Substitutions in a nanobody against a bacterial target

The target was a bacterial pyridoxamine 5'-phosphate oxidase N-terminal domain-containing protein.

Target sequence: MCAVPQPAGLWRWRKGACPARLFSPAAGGPSMRGEVRLNEAEFWRKVHEVARKATWAYLATTVGDQPKVRVVHPAFEAERLWIATGRSSNKVRQIEKNPKVELFFHMGPELVHLTVTGTARFVDDIEEKKRVWNSKVFDYDLAQFWPGGPESPDFGLLLVTPSRVELTTLADMTQGLKPEVWRPHKS

Starting nanobody, numbered sequentially along the chain: QVQLQESGGGLVQPGGSLRLSCAASGSIISDLNFGWYRQAPGKQREQVATISSDGIALYADSVKGRFTISRDNAKNTVYLQMNSLKPEDTAVYYCNAGREIFFLPIILSWGQGTQVTVSS

This is the structural model for those sequences.
């Protein structure tokens, strides 16, 4: 039984399997070489599962050299990460001054840690905002918070473009293994 | 628990002006966000203006340049100045109060609505 966060800040116990292991080192014969790139699709499946089950993440921003952190409910779309929030909120203004962000997803007591490092920008293009609104990538109903729909002036939409994604489990840490890390392909 | 009472609606000719007021009671308003919504018969409701606790105002494109939202925290009152009114502005106007909790703009209360009618 795992505790999971809810959008209204409530905790709810869930029955069923908790994510205990998301990946393992390859346990193949001596011919297993170059497997980091071969596992990218599996890595992203694990990332999406962890993010969905954690529901909320801690978003770090800065004011000058001062870190600021708050809870957000992000949603992955492939390798992109969306955050819906108030357009005039402090986090939005902070990102306007410094787009560097980090997100941390924690699945306790399962002890799975997912870190997303990247840059955030506002999406003010109304056609893209409507697309994301209608895509159902968020697993909660945006209209509960913006009853006027995607054209609401206070509907803010952030796109996080990851530069590094890291997964770590308790089993990895107790075995001294390094986290599994993804970076975008270089051009 | 904040309670909202709206006033200032009425009938006005095209090109005219009205000022809506939203009087808040039951809480100080300095840490609250406020907004105005409108809904015409047969139309979806729309948010026309919002003002954050620190005074940042945002407007729908349909009212930008014609409407001004403002707040007077000492009087616990929020205003919507509506200039250059058009028949398309005819609607019931609702004031709302809210707060951002975590990342979500939570609406704590609504006013009862005031009718604005723009016709010749």
């Amino acid at each position: 039984m795992c505790a999971v966060p809810q959008p209204a800040g409530l905790w709810r116990w869930r029955k069923g399997a908790c994510p205990a292991r998301l990946f393992s080192p390859a346990a193949g014969g001596p011919s297993m070489r170059g497997e980091v790139r071969l596992n990218e699709a599996e890595f992203w499946r694990k990332v999406h599962e962890v993010a969905r089950k954690a529901t909320w993440a801690y978003l770090a921003t800065t004011v000058g050299d001062q870190p600021k952190v708050r809870v957000v409910h992000p949603a992955f779309e492939a390798e992109r990460l969306w955050i819906a929030t108030g357009r005039s909120s402090n986090k939005v203004r902070q990102i306007e001054k410094n787009p560097k962000v980090e997100l941390f997803f924690h699945m306790g007591p399962e002890l799975v840690h997912l870190t997303v490092t990247g840059t955030a920008r506002f999406v003010d293009d109304i056609e893209e905002k409507k697309r994301v609104w209608n895509s159902k990538v968020f697993d909660y109903d945006l209209a509960q918070f913006w009853p006027g729909g995607p054209e609401s002036p206070d509907f803010g939409l952030l796109l996080v473009t990851p530069s590094r994604v890291e997964l770590t489990t308790l089993a990895d840490m107790t075995q001294g293994l390094k986290p599994e890390v993804w970076r975008p392909h270089k051009s | 628990q904040v309670q909202l009472q709206e006033s200032g609606g009425g009938l006005v000719q095209p090109g005219g002006s009205l000022r809506l007021s939203c009087a808040a009671s039951g809480s100080i308003i300095s840490d609250l966000n406020f907004g105005w919504y409108r809904q015409a018969p047969g139309k979806q409701r729309e948010q026309v203006a919002t003002i954050s606790s620190d005074g940042i105002a945002l407007y729908a494109d349909s009212v930008k340049g014609r409407f001004t939202i403002s707040r007077d925290n000492a009087k616990n009152t929020v205003y919507l100045q509506m200039n250059s009114l058009k028949p398309e502005d005819t609607a019931v106007y609702y004031c709302n109060a809210g707060r951002e909790i975590f990342f979500l703009p939570i609406i704590l209360s609504w006013g009862q609505g005031t009718q604005v009618t723009v016709s010749s």

All structures and effects on binding described here were computed by a prediction model, not measured in a laboratory.

The first design introduced Leu58→Arg/Pro105→Gly into the starting nanobody, the initial template, and predicted binding was greatly reduced. Leu58 in CDR2 had rested against target Arg87 and Pro153, and Pro105 in CDR3 against target Phe145 and Trp146. The variant could not be placed reliably on the target. Charge repulsion near Arg87 or a more flexible CDR3 might have been responsible.

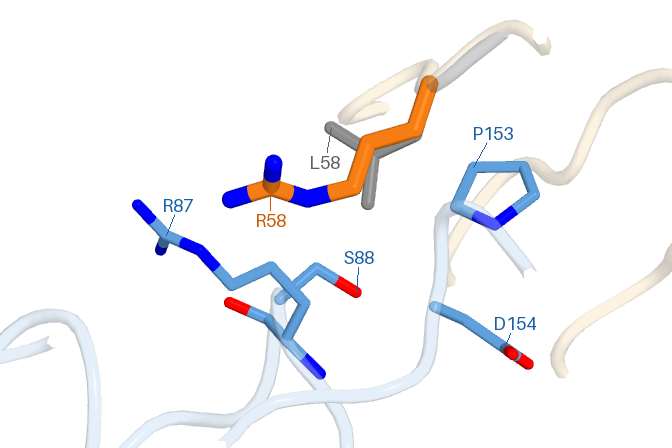
Leu58→Arg laid onto the template's pose near target Arg87, Ser88, Pro153 and Asp154, with the old side chain gray, the new one orange and target residues blue. Only one of the repeated predictions is pictured each time, with dashes for its possible hydrogen bonds; a bond that most other predictions lack is treated as absent in the text.

With Pro105→Phe alone, the modelled interface deteriorated. The phenylalanine only grazed target Phe145 and did not keep proline's contact with Trp146. Some packing appeared elsewhere, but binder Glu100 and Phe103 lost their hydrogen bonds to target Thr85, suggesting that the bulky ring disturbed the loop.

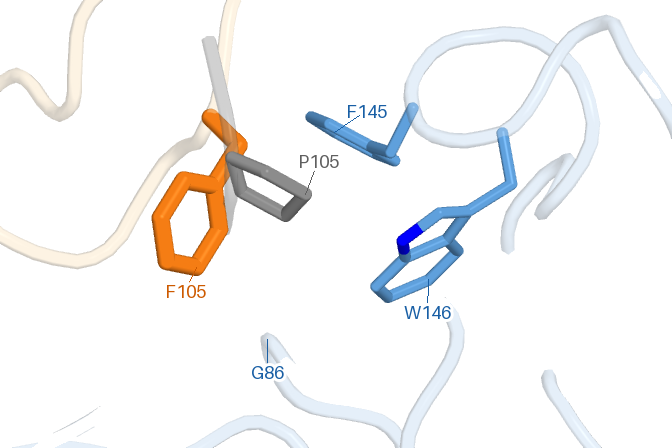
Pro105→Phe with target Gly86, Phe145 and Trp146.

Phe103→Gln/Leu104→Ile, both in CDR3, left predicted binding essentially unchanged. Phe103 had lain against target Val72 and His73. Glutamine kept Val72 and the backbone hydrogen bond to Thr85, reached Arg70, and added hydrogen bonds with Gly86 and Lys91. Ile104 touched target Trp146 as well as Phe145. These gains may have been offset by the loss of the Glu100 bond to target Thr85 and the salt bridge from binder Asp54 to target Arg93.

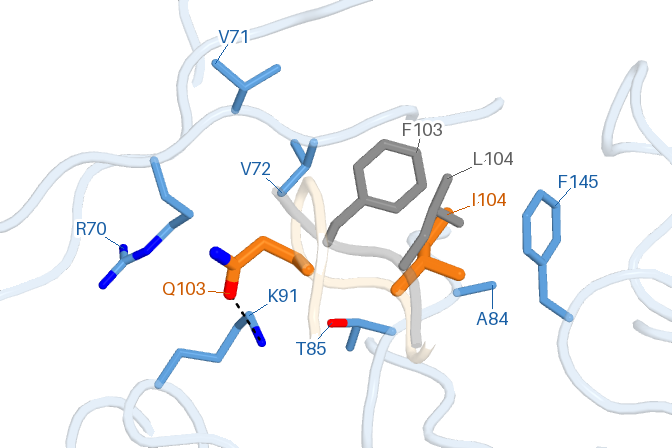
Phe103→Gln/Leu104→Ile with target Arg70, Val72, Thr85, Lys91 and Phe145.

Predicted affinity also held steady with Ile107→Gln. Like isoleucine, the glutamine lay against target Pro147, and it added a hydrogen bond to the backbone of Phe145, while binder Phe103 lost its bond to target Thr85. This CDR3 position evidently accepted a polar side chain.

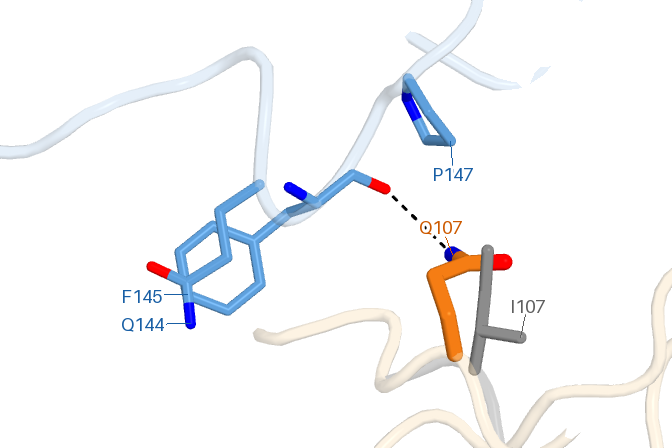
Ile107→Gln with target Gln144, Phe145 and Pro147.

Phe102→Leu/Phe103→Tyr made no appreciable difference to the modelled interface. Phe102 had only brushed target Val71 and Lys91, and leucine made no lasting contact. Tyr103 kept the old ring's contacts, extended to target Trp56 and Val71, and hydrogen-bonded to His73. The extra contacts did not translate into a gain for the pair.

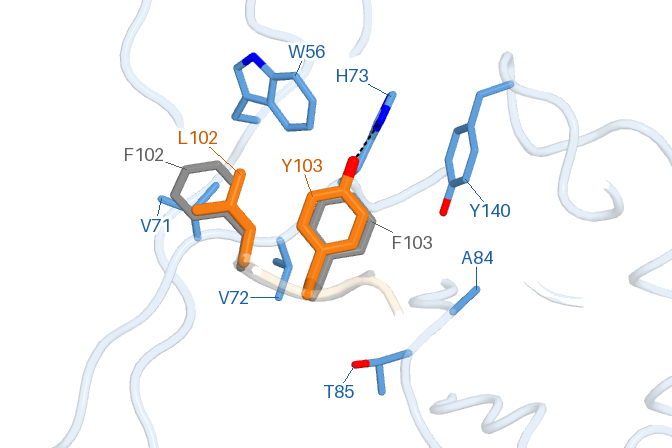
Phe102→Leu/Phe103→Tyr with target Trp56, Val71, Val72, His73 and Thr85.

Next came Thr50→Lys/Leu58→Tyr in CDR2, and predicted affinity decreased sharply. Thr50 had been at the fringe of target Asp154, so a lysine might have been expected to form a salt bridge, yet no dependable binding arrangement emerged. Both new side chains were larger and may have crowded the surface around target Arg87 and Pro153. Leu58 had now been enlarged in both designs that lost their pose, though never on its own.

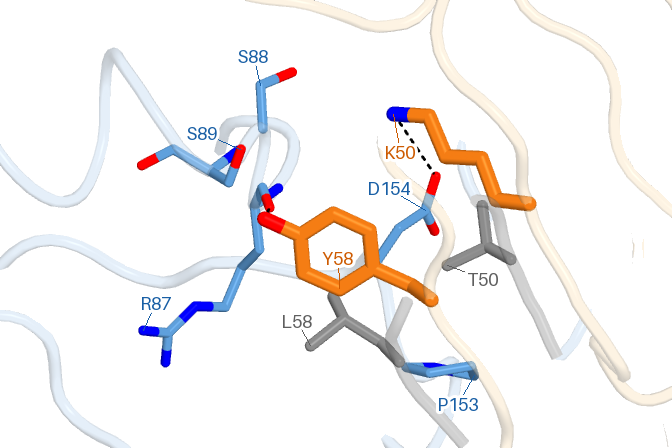
Thr50→Lys/Leu58→Tyr with target Arg87, Ser88, Pro153 and Asp154.

After Ile56→Leu in CDR2, predicted binding stayed much the same. Isoleucine had touched target Ser88 and Arg93, whereas leucine touched only Ser88. The nonpolar contact with Arg93 therefore appeared to contribute little.

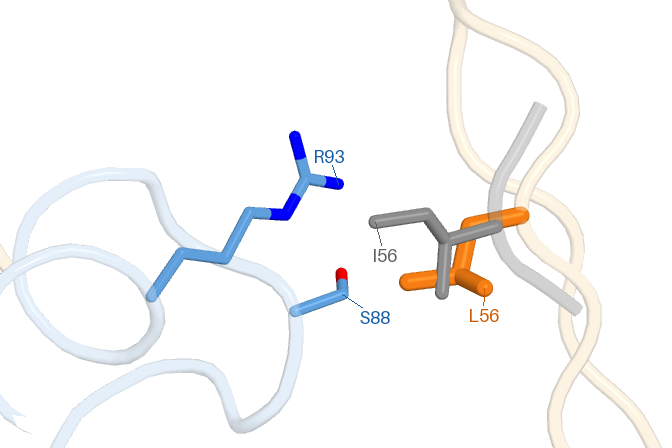
Ile56→Leu with target Ser88 and Arg93.

With Phe103→Leu, the modelled interface improved. Leucine gave up target His73 and settled among Arg70, Val72, Lys91 and Val92, while its backbone kept the bond to Thr85 and gained one with Gly86. Binder Glu100 switched its hydrogen bond from target Thr85 to Ser89, Leu104 reached target Trp146, and Thr50 closed on target Asp154. Removing the ring probably let the loop sit more comfortably, although glutamine had found similar contacts without a gain in the third design. This design became the template.

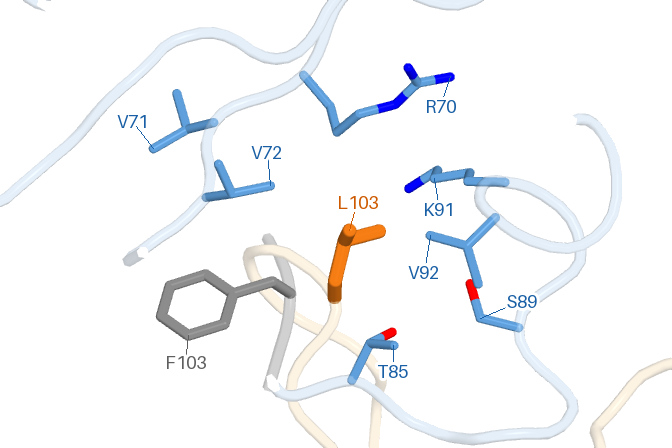
Phe103→Leu with target Arg70, Val72, Thr85, Lys91 and Val92.

Phe102→Gly/Leu103→Gly removed two neighboring side chains, and predicted binding was about unchanged from the new template. Phe102 had by now been resting on target Trp56 and Val71, which glycine merely skimmed. Gly103 lost leucine's packing but kept the bond to target Thr85 and formed a backbone-to-backbone hydrogen bond with Val71. Binder Leu104 also reached target Tyr140. The main chain, it seemed, could do much of the work in this stretch.

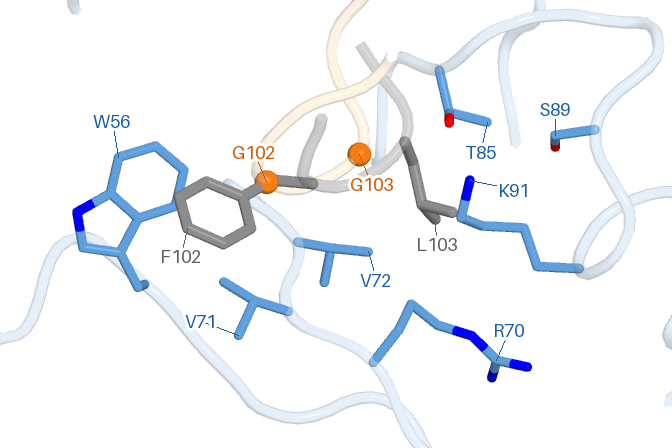
Phe102→Gly/Leu103→Gly with target Trp56, Val71, Val72 and Thr85.

Predicted affinity neither rose nor fell appreciably with Pro105→Asn. Proline's packing against target Phe145 and Trp146 dwindled to a faint contact with Phe145, much as it had with phenylalanine. Lost packing was thus an unlikely explanation for the second design's result. The size of the replacement fitted better, although the templates differed.

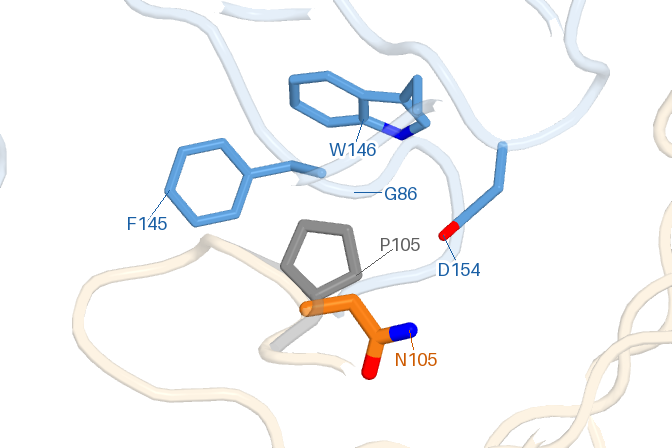
Pro105→Asn with target Gly86, Phe145, Trp146 and Asp154.

Ser52→Asn/Leu103→Met left the modelled interface about level with the template. In CDR2, asparagine turned a marginal contact with target Ser88 into a hydrogen bond to its backbone. Methionine occupied much the same site as leucine, extending to target Leu59 and keeping the Thr85 bond, but it lacked the bond with Gly86. Gains and losses may have cancelled.

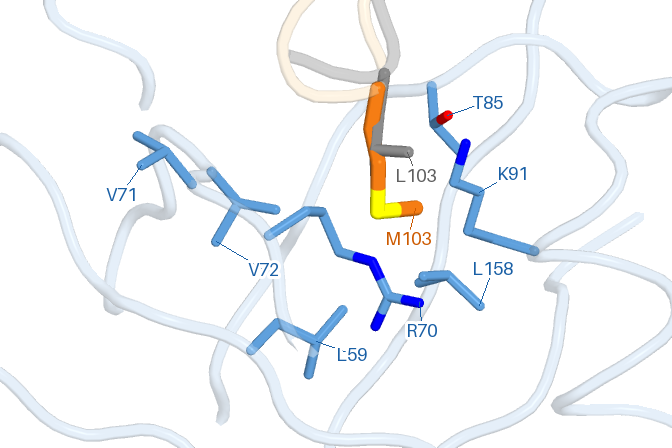
Leu103→Met with target Leu59, Arg70, Val72, Thr85 and Lys91.

For Glu100→Tyr/Pro105→Met, predicted binding was strongly reduced. Glu100 in CDR3 had formed a salt bridge with target Lys91 and a hydrogen bond with Ser89. Tyrosine lay against Gly86 and Ser89 and hydrogen-bonded to Ser88 and Asp154, but could not replace the charge. Met105 made only glancing contact with target Phe145 and Asp154. The missing salt bridge and another large residue at position 105 were both plausible causes.

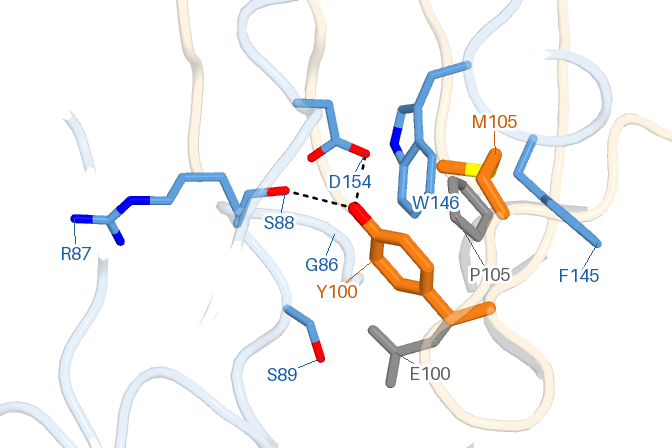
Glu100→Tyr/Pro105→Met with target Gly86, Ser88, Ser89, Phe145 and Asp154.

Leu58→Pro had no clear effect on predicted affinity. Leucine had covered target Arg87, Ser88 and Pro153 in this template, while proline kept Pro153 and touched Asp154. A compact nonpolar residue was apparently sufficient here, even without reaching Arg87.

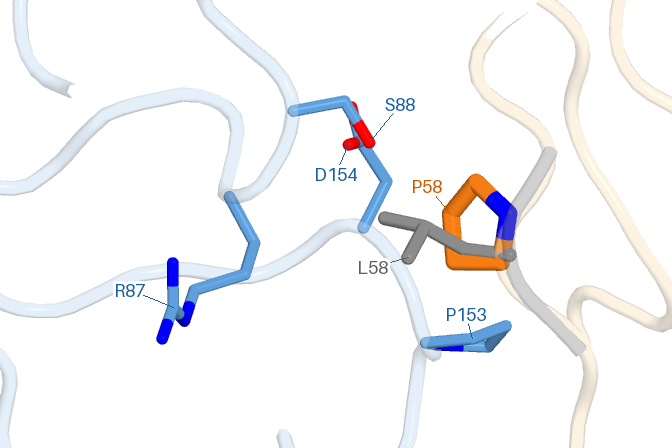
Leu58→Pro with target Arg87, Ser88, Pro153 and Asp154.

The modelled interface deteriorated with Tyr59→Asp/Glu100→Ala. Binder position 59 in CDR2 remained at the edge of target Pro153 with either residue, whereas Ala100 lost the links to target Ser89 and Lys91 and made no stable contact of its own. This pointed again to the value of the glutamate, although an effect of Asp59 could not be excluded.

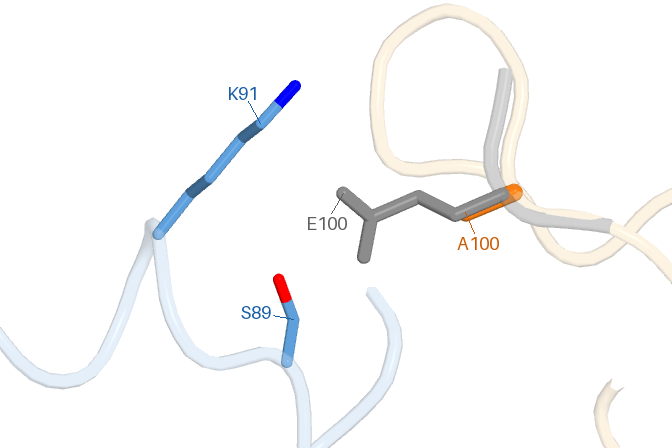
Glu100→Ala with target Ser89 and Lys91.

Ile106→Trp/Ile107→Leu brought a large decrease in predicted affinity. The two CDR3 isoleucines had rested on target Phe145 and Pro147, respectively, and neither replacement stayed in contact. The nanobody shifted, its framework Arg45 forming a backbone bond with target Gly148, while Leu103 lost target Arg70, Val72 and Thr85. Since position 107 had accepted glutamine, the bulky tryptophan was the likelier cause, but it was not tested alone.

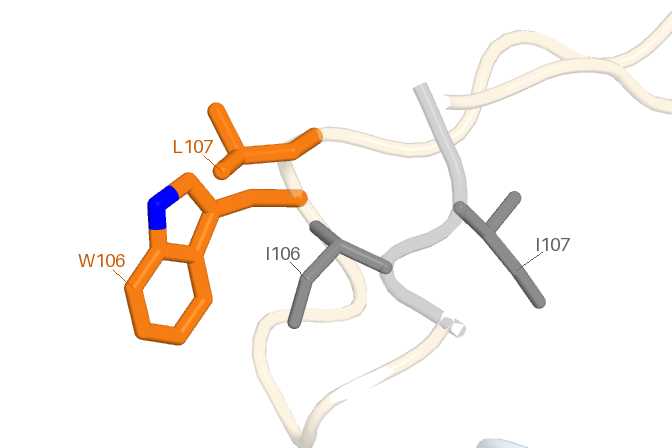
Ile106→Trp/Ile107→Leu with the old binder laid onto the new pose and no target residue close enough to be drawn.

When Ile56→Ser/Leu58→Ala was introduced, predicted binding was reduced. Ser56 exchanged packing against target Ser88 for hydrogen bonds to Ser89, and Ala58 retained only target Pro153. The salt bridge from binder Asp54 to target Arg93 disappeared, as did the Glu100 bond to target Ser89. Shrinking both side chains probably removed more nonpolar cover from this loop than the new hydrogen bonds could repay.

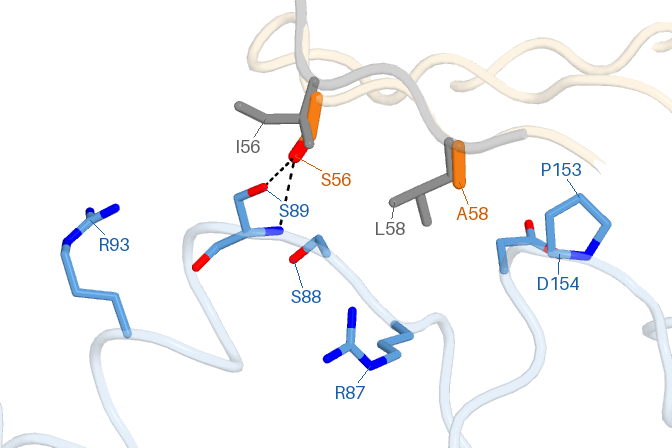
Ile56→Ser/Leu58→Ala with target Arg87, Ser88, Ser89, Arg93 and Pro153.

With Leu103→Gly/Ile106→Val, predicted affinity increased. Gly103 again traded side-chain packing for a backbone bond with target Val71 while keeping the one to Thr85, and Val106 preserved the contact with target Phe145. Binder Leu104 reached target Tyr140, and Glu100 moved its hydrogen bond from target Ser89 back to Thr85. Unlike the earlier, neutral design with Gly103, this one retained Phe102 and shortened residue 106. Either difference could have mattered, so neither substitution could be credited alone. Both were kept.

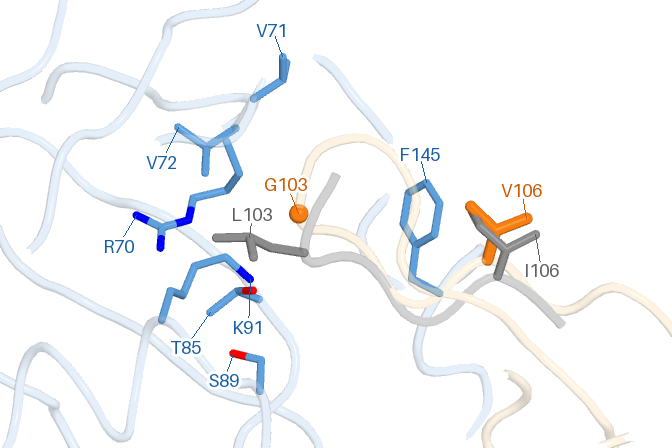
Leu103→Gly/Ile106→Val with target Val71, Val72, Thr85, Lys91 and Phe145.

That design was the best overall. It differed from the start by Phe103→Gly/Ile106→Val, its interface was modelled with confidence, and its predicted binding was greatly improved over the starting nanobody.

Final sequence: QVQLQESGGGLVQPGGSLRLSCAASGSIISDLNFGWYRQAPGKQREQVATISSDGIALYADSVKGRFTISRDNAKNTVYLQMNSLKPEDTAVYYCNAGREIFGLPVILSWGQGTQVTVSS

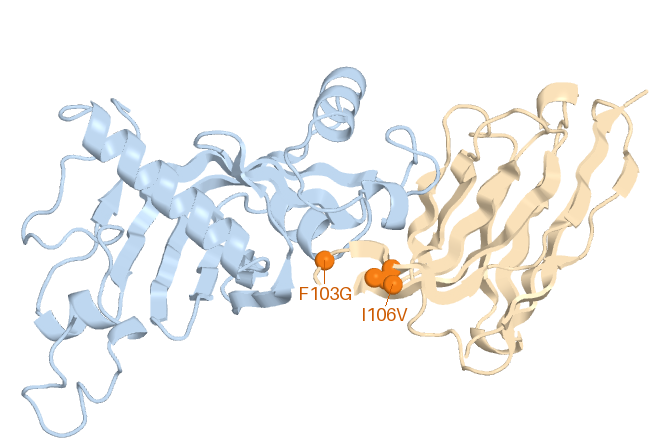
The whole final complex, with the target pale blue, the binder pale orange and the side chains that differ from the start as orange spheres.

The predictions favored an interface carried largely by CDR3. At binder position 103, backbone hydrogen bonding to target Thr85, joined by Val71 or Gly86, seemed to matter more than a large side chain: leucine did better than phenylalanine, and the best design had glycine. Beside it, Phe102 covered target Trp56 and Val71, though it could be lost without clear cost in the pairs tried. Glutamate was favored at position 100, opposite target Lys91. Binder Leu104, Pro105, Val106 and Ile107 supplied modestly sized nonpolar side chains to target Tyr140, Phe145, Trp146 and Pro147, with asparagine tolerated at 105 and glutamine at 107.

In CDR2, the predictions favored isoleucine or leucine at 56 and leucine or proline at 58, against the target surface formed by Arg87, Ser88 and Pro153. Binder Asp54 paired with target Arg93, and framework Tyr37 and Gln47, never varied, met target Pro147 and Ser152 to Asp154.

The predictions disfavored phenylalanine at binder position 105. On the weaker evidence of paired substitutions, they also argued against bulky residues at 50, 58 or 106, removing the charge at 100, and shrinking 56 and 58 together. Added side-chain hydrogen bonds did not by themselves raise predicted affinity.